# Shaping a minibinder against an amidotransferase-related protein

The binder covers a largely helical surface on an Oenococcus protein related to aspartyl/glutamyl-tRNA amidotransferase subunit B. Methionine, leucine and phenylalanine side chains lie there among charged and polar residues.

The target sequence, possibly a single domain, is: MSLTSDIQAAIIKAMKAQDKEKLSVLRMLKASISNKQIELGHELSDEEVVAVLASEVKSRRDSINDFKKGKRNDLVTMTEKEIEVLKTYLPEPLSEEQVSKMIDQAISNVNASGLRDMGKVMGQLSSRTKGRFDGSKLASLVKDKLGA

The starting minibinder, 74 residues long, is: MSEEELYRVAEKLDDKEVVRFLLSMGKYREYFRRLEAGESPGEAFAAVYRSMSPQEKRFFLEFNLELMLEVLRR

Predicted structure:
Amino acid sequence: MSLTSDIQAAIIKAMKAQDKEKLSVLRMLKASISNKQIELGHELSDEEVVAVLASEVKSRRDSINDFKKGKRNDLVTMTEKEIEVLKTYLPEPLSEEQVSKMIDQAISNVNASGLRDMGKVMGQLSSRTKGRFDGSKLASLVKDKLGA
Amino acid sequence: MSEEELYRVAEKLDDKEVVRFLLSMGKYREYFRRLEAGESPGEAFAAVYRSMSPQEKRFFLEFNLELMLEVLRR
Repeated sequence: MSLTSDIQAAIIKAMKAQDKEKLSVLRMLKASISNKQIELGHELSDEEVVAVLASEVKSRRDSINDFKKGKRNDLVTMTEKEIEVLKTYLPEPLSEEQVSKMIDQAISNVNASGLRDMGKVMGQLSSRTKGRFDGSKLASLVKDKLGA
Repeated sequence: MSEEELYRVAEKLDDKEVVRFLLSMGKYREYFRRLEAGESPGEAFAAVYRSMSPQEKRFFLEFNLELMLEVLRR
């Protein structure tokens, strides 16, 4: 079953449970998926849906700092709840050990020897790590392995 | 939706409802910037809505049509 199907089933379940908050965030996720499908011109694969989920989680994490500065703890609480719902559809996070091995393999696969090869290495990794590992931390780890 | 209807809906929306939608579209910072500049919540939302592409407007209306109709009935 596709992740899109799981999300649609979760919407129906939230409707039956009268869970308004969960329903609201899931409907918004479906809209974001639909918008991305129009942008790309095709139905999303599970990996592409995970990328949408990861972007939605990141956007909400970033906004929590703004809401805290504005002393809007009501929005912080709402946004944290939405993140928890979205995270249930993300695959299990990768450990640093798992990522380190993936980086080693990516370096080998493209014969990377220095920082100028950073883009090639990151290109090998992005689809497999998005939504499962922090992208900034990934870039830092790749830099370390390439001799920065 | 007419501009009059948009303004009436915008005046009645809870700002939590506004933020939920605008977070997914990446437009919540513009909304808050307008609030800080002294615009009412209705004015700020209407301005952000007008800035949306036709595609964004279609998805906003489709997602929120039931809520908008309920708000207009209030």

All structures and binding outcomes described here are predicted, and none is an experimental result. Each step makes one change to the baseline, the best design so far, and only a superior variant replaces it.

## Helix 3, helix 2 and the connecting loop

Step 1, F32→I, is inferior by the score. In the baseline, binder F32 on helix 3 only grazes target F67 and L75. The isoleucine variant cannot be placed reliably, and such light contacts do little to explain why.

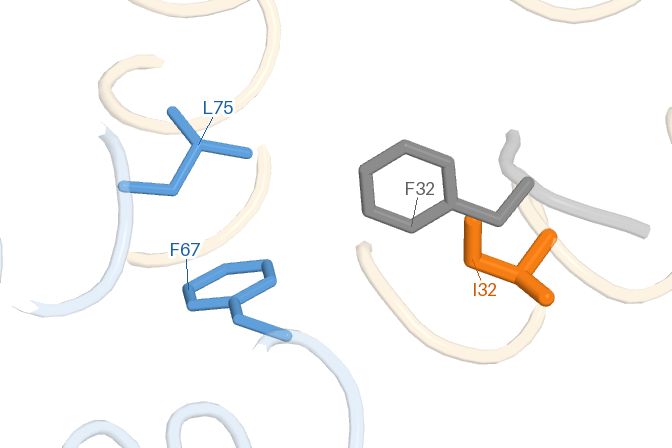
F32→I near target F67 and L75, with the old side chain gray, the new one orange and target residues blue. In every panel, a dashed line is a polar contact in that particular model; the description keeps to bonds found in a majority of the models.

Step 2 makes L23→E in helix 2, and the score rates it inferior. Binder L23 rests against target R60. Glutamate could in principle pair with arginine, yet no dependable complex emerges. The site may need nonpolar contact with the arginine's hydrocarbon stem.

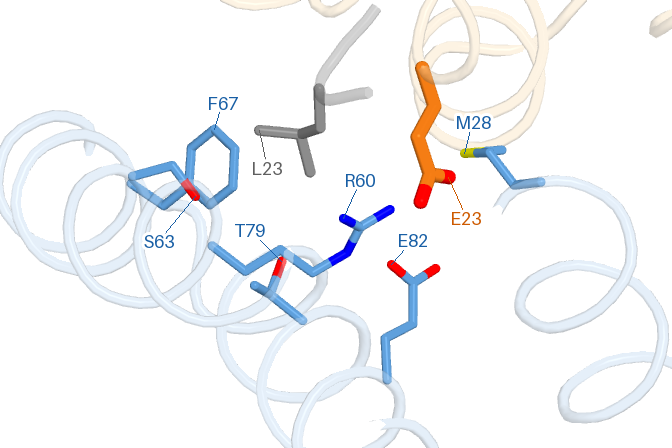
L23→E laid onto the earlier design's pose, among target M28, R60, S63, F67, T79 and E82.

In step 3, S24→N is about level with the baseline and is not kept. Binder S24, in the loop, touches target M28 and hydrogen-bonds to target E56. Asparagine still touches M28 but bonds to its backbone instead, plausibly an even trade. Binder F63 also exchanges contact with target M28 for A31.

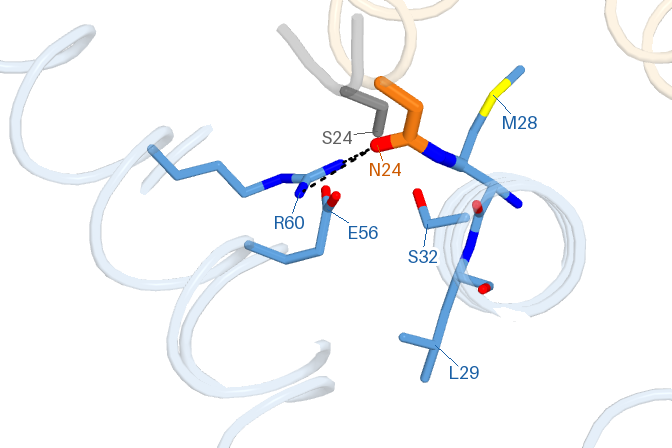
Binder S24→N beside target M28, L29, S32, E56 and R60.

Step 4, R20→L, gives an inferior score. Binder R20 on helix 2 lies against target M78 and E82, forming a salt bridge with the latter. Leucine cannot supply that charge, which may be why the variant's placement is uncertain.

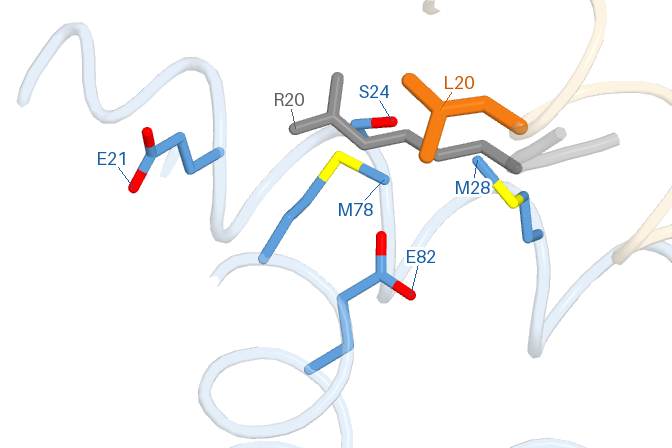
R20→L with target E21, S24, M28, M78 and E82.

## Helix 5

Step 5 makes F63→A, which is far superior by the score and becomes the baseline. Binder F63 contacts target R27 and M28, whereas alanine touches only M28. Elsewhere, binder F32 now meets target L75, binder E62 meets target A31 and binder E66 meets target R27, while binder F59 leaves target N35. The bulky, rigid ring may have kept its neighbours from settling against the target.

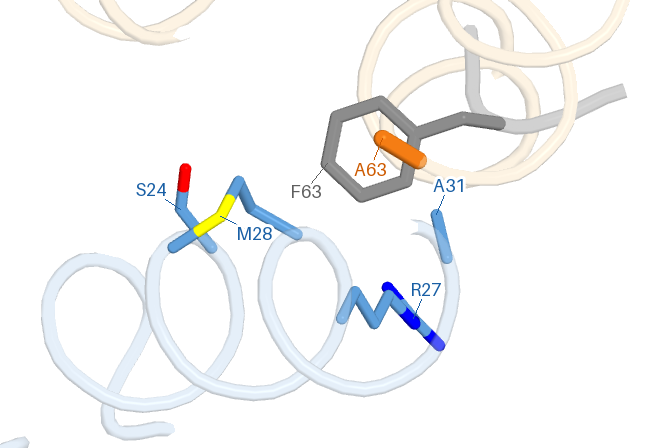
F63→A facing target S24, R27, M28 and A31.

With A63 in place, step 6 tries F59→S, and the result is inferior. Binder F59 now covers target A31 and S32. Serine gives this up for a hydrogen bond to target N35, and binder E66 loses touch with target R27. The new bond apparently does not repay the lost packing.

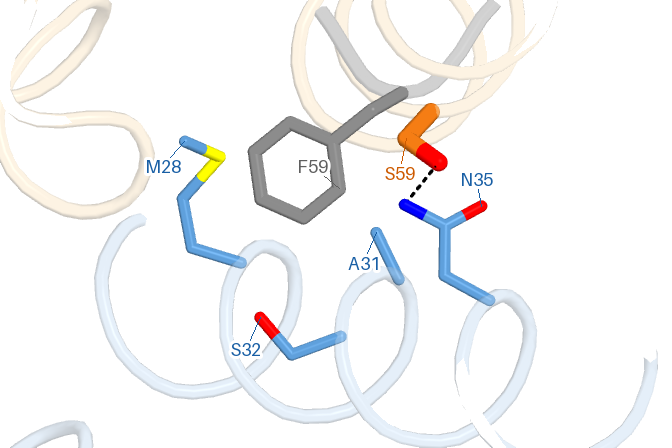
F59→S near target M28, A31, S32 and N35.

## Helices 2 and 3

The score finds step 7, R20→W, inferior. In this baseline, binder R20 touches target E21 and M78, and its salt bridge is to E21. Tryptophan spreads over target K20, E21, S24 and M78 and hydrogen-bonds to E82. Broader contact seems a poor substitute for charge pairing.

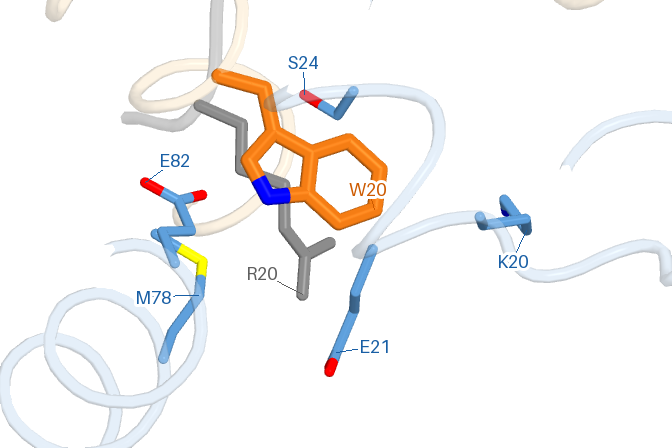
R20→W among target K20, E21, S24, M78 and E82.

Step 8, Y28→S, is far inferior by the score. Binder Y28 on helix 3 lays its ring against target S63 and F67 and hydrogen-bonds to S63 and D66. With serine, the binder has no well-defined position. Serine retains a hydroxyl but probably lacks the reach and surface for either job.

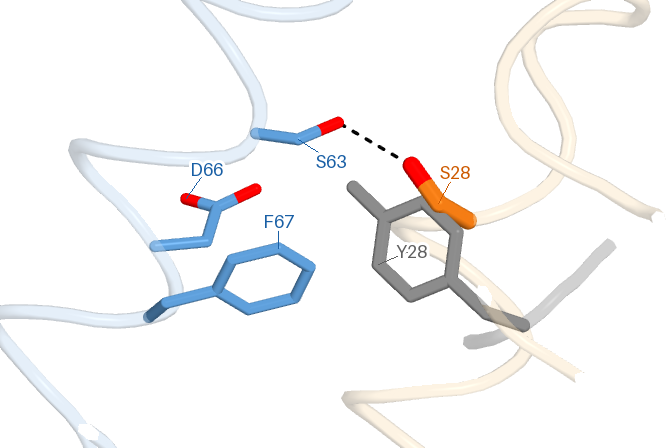
Y28→S beside target S63, D66 and F67.

In step 9, L23→P proves far inferior. The baseline has binder L23 against target R60, but the variant yields no trustworthy arrangement. Proline lacks the backbone amide hydrogen used in helical bonding, so it likely distorts helix 2 as well as removing the leucine contact.

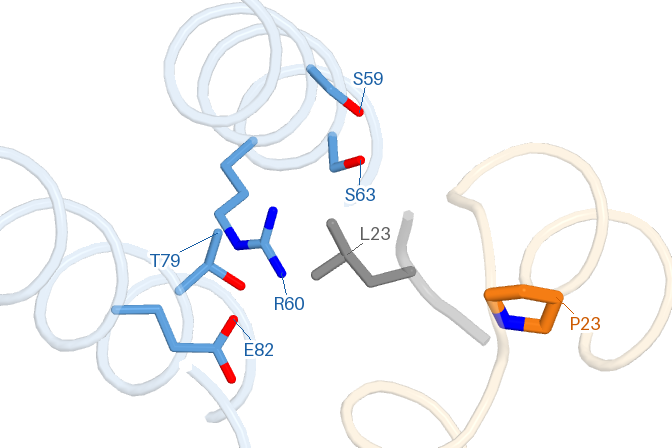
L23→P laid onto the earlier design's pose, with target S59, R60, S63, T79 and E82.

## The patch around target M28

Step 10 introduces A63→E, with a far inferior score. Binder A63 sits against target M28, and the glutamate variant cannot be positioned with confidence. Although target R27 is nearby, pressing a carboxylate against methionine probably costs too much in lost hydration.

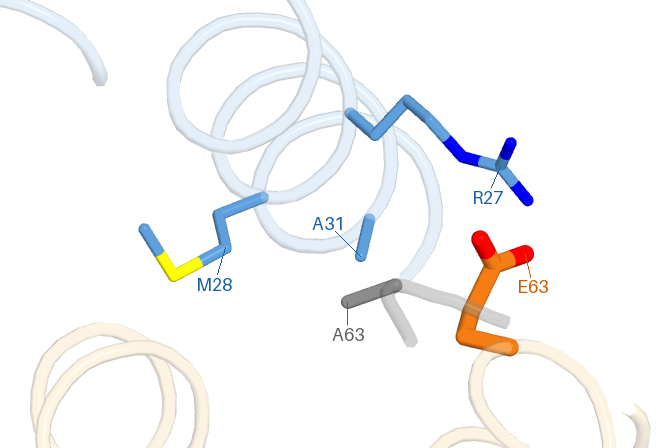
A63→E near target R27, M28 and A31.

Step 11, A63→L, roughly ties the baseline, so alanine stays. Leucine reaches target A31 as well as M28, and binder F59 regains target N35. Against this, helix 2 loses the contacts of V19 with target M78 and L23 with target R60, along with R20's salt bridge to target E21. Gains and losses appear to cancel, so position 63 need not be tiny.

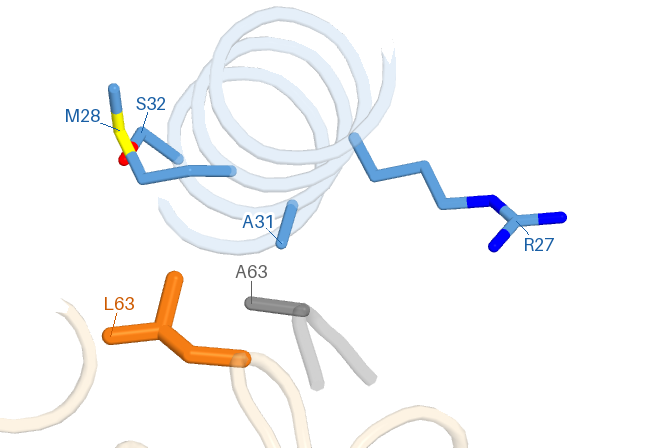
A63→L with target R27, M28, A31 and S32.

## Helices 2 and 3 and their loop

In step 12, R20→N is inferior by the score. Arginine's contacts with target E21 and M78 give way to asparagine's contact with target M28 and hydrogen bond to E82, and the binder shifts. Binder K16 leaves target D74 for T79 and a salt bridge with E82, and binder E70 pairs with target R27. Binder V19, however, loses target L75 and M78. The new ion pairs seem not to offset the lost bridge and nonpolar packing.

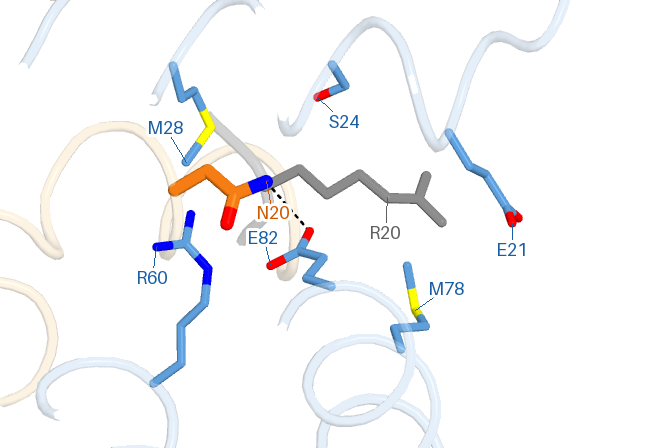
R20→N among target E21, S24, M28, R60, M78 and E82.

Step 13, F32→D, comes out far inferior. Binder F32 leans on target L75 in this baseline, while the variant's binding mode is unresolved. A charge probably suits this nonpolar spot badly, and the earlier isoleucine result suggests that ring shape or reach matters too.

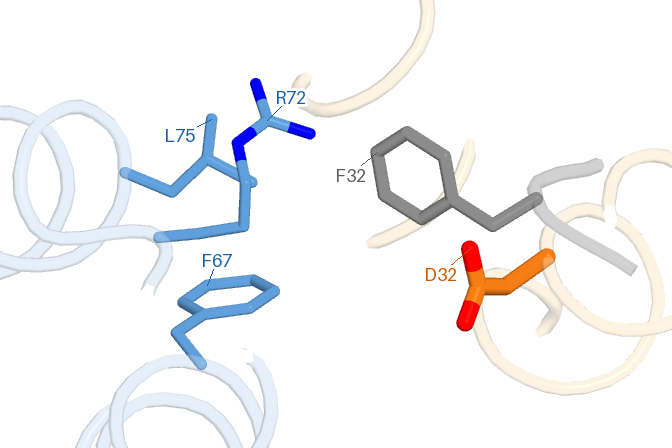
F32→D beside target F67, R72 and L75.

Step 14 repeats S24→N, now alongside A63, and the score is essentially unchanged. Asparagine preserves serine's contact with target M28 and hydrogen bond to E56, and adds a bond to target S32. That bond may merely replace one with water. The baseline keeps serine.

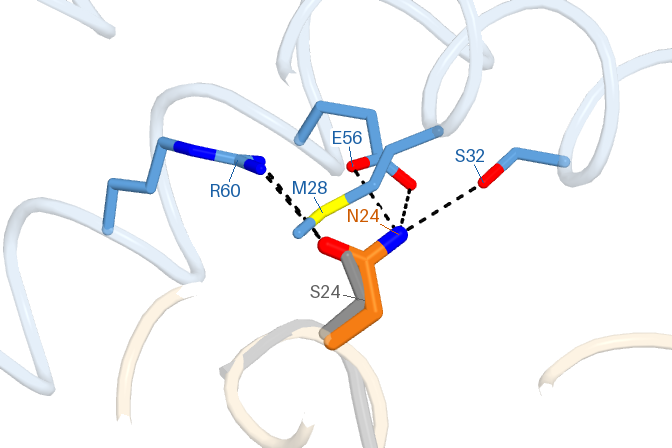
Binder S24→N near target M28, S32, E56 and R60.

## Helices 5 and 2

Step 15, F59→Y, is superior by the score and is carried forward. Tyrosine keeps the ring against target A31 and S32 and adds a hydrogen bond to S32. Unlike serine at this position, it gains a polar partner without surrendering packing, which probably explains the benefit.

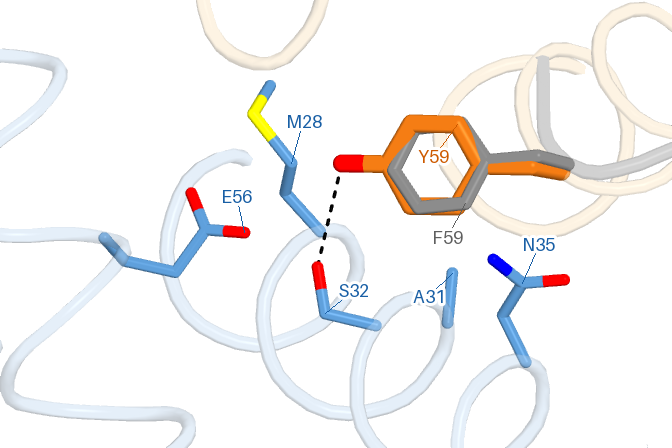
F59→Y with target M28, A31, S32, N35 and E56.

Step 16 makes R20→P, and the score rates it far inferior. Binder R20 now bridges to target E21 and E82 and lies against M78. Proline leaves no convincing complex, presumably because it both removes the charge and strains helix 2.

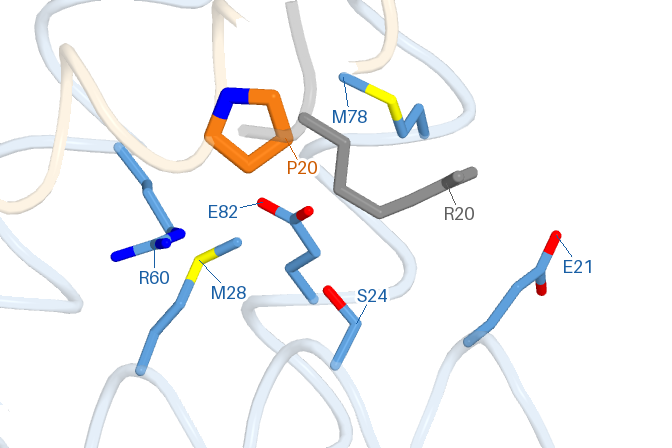
R20→P among target E21, S24, M28, R60, M78 and E82.

In step 17, K16→V earns a superior score and joins the baseline. Both side chains, on helix 2, touch target D74, L75 and M78, so the contacts alone do not explain the gain. Compact, nonpolar valine may simply suit the leucine and methionine better.

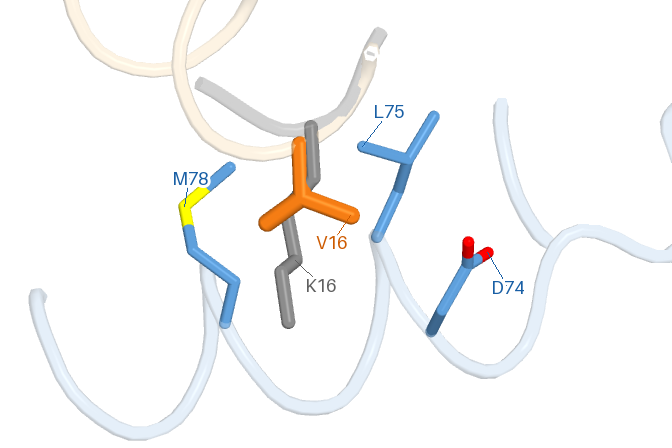
K16→V facing target D74, L75 and M78.

## The whole interface

The best design combines F63→A, F59→Y and K16→V. It is far superior to the start by the score, and its interface is predicted with confidence.

Its sequence is: MSEEELYRVAEKLDDVEVVRFLLSMGKYREYFRRLEAGESPGEAFAAVYRSMSPQEKRYFLEANLELMLEVLRR

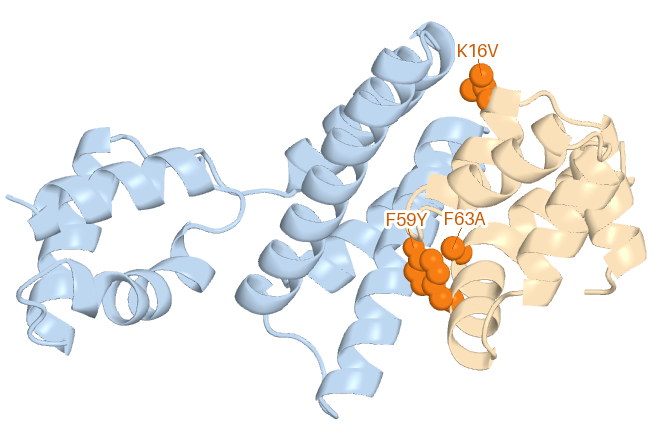
The final complex, with the target pale blue, the binder pale orange and side chains that differ from the start as orange spheres.

The predictions favor a binder that covers target F67, L75 and M78 with nonpolar side chains: valine at 16 and 19, leucine at 23 and phenylalanine at 32, although V19 is supported by contacts alone. They favor arginine at binder position 20, within reach of target E21 and E82, and tyrosines at 28 and 59, which combine packing with hydrogen bonding. Binder position 63 suits alanine or leucine against target M28, and position 24 accepts serine or asparagine.

For predicted binding, the things to avoid in the binder are proline at 20 or 23, acidic residues at 23, 32 or 63, phenylalanine at 63, loss of the charge at 20, and loss of the rings at 28, 32 and 59.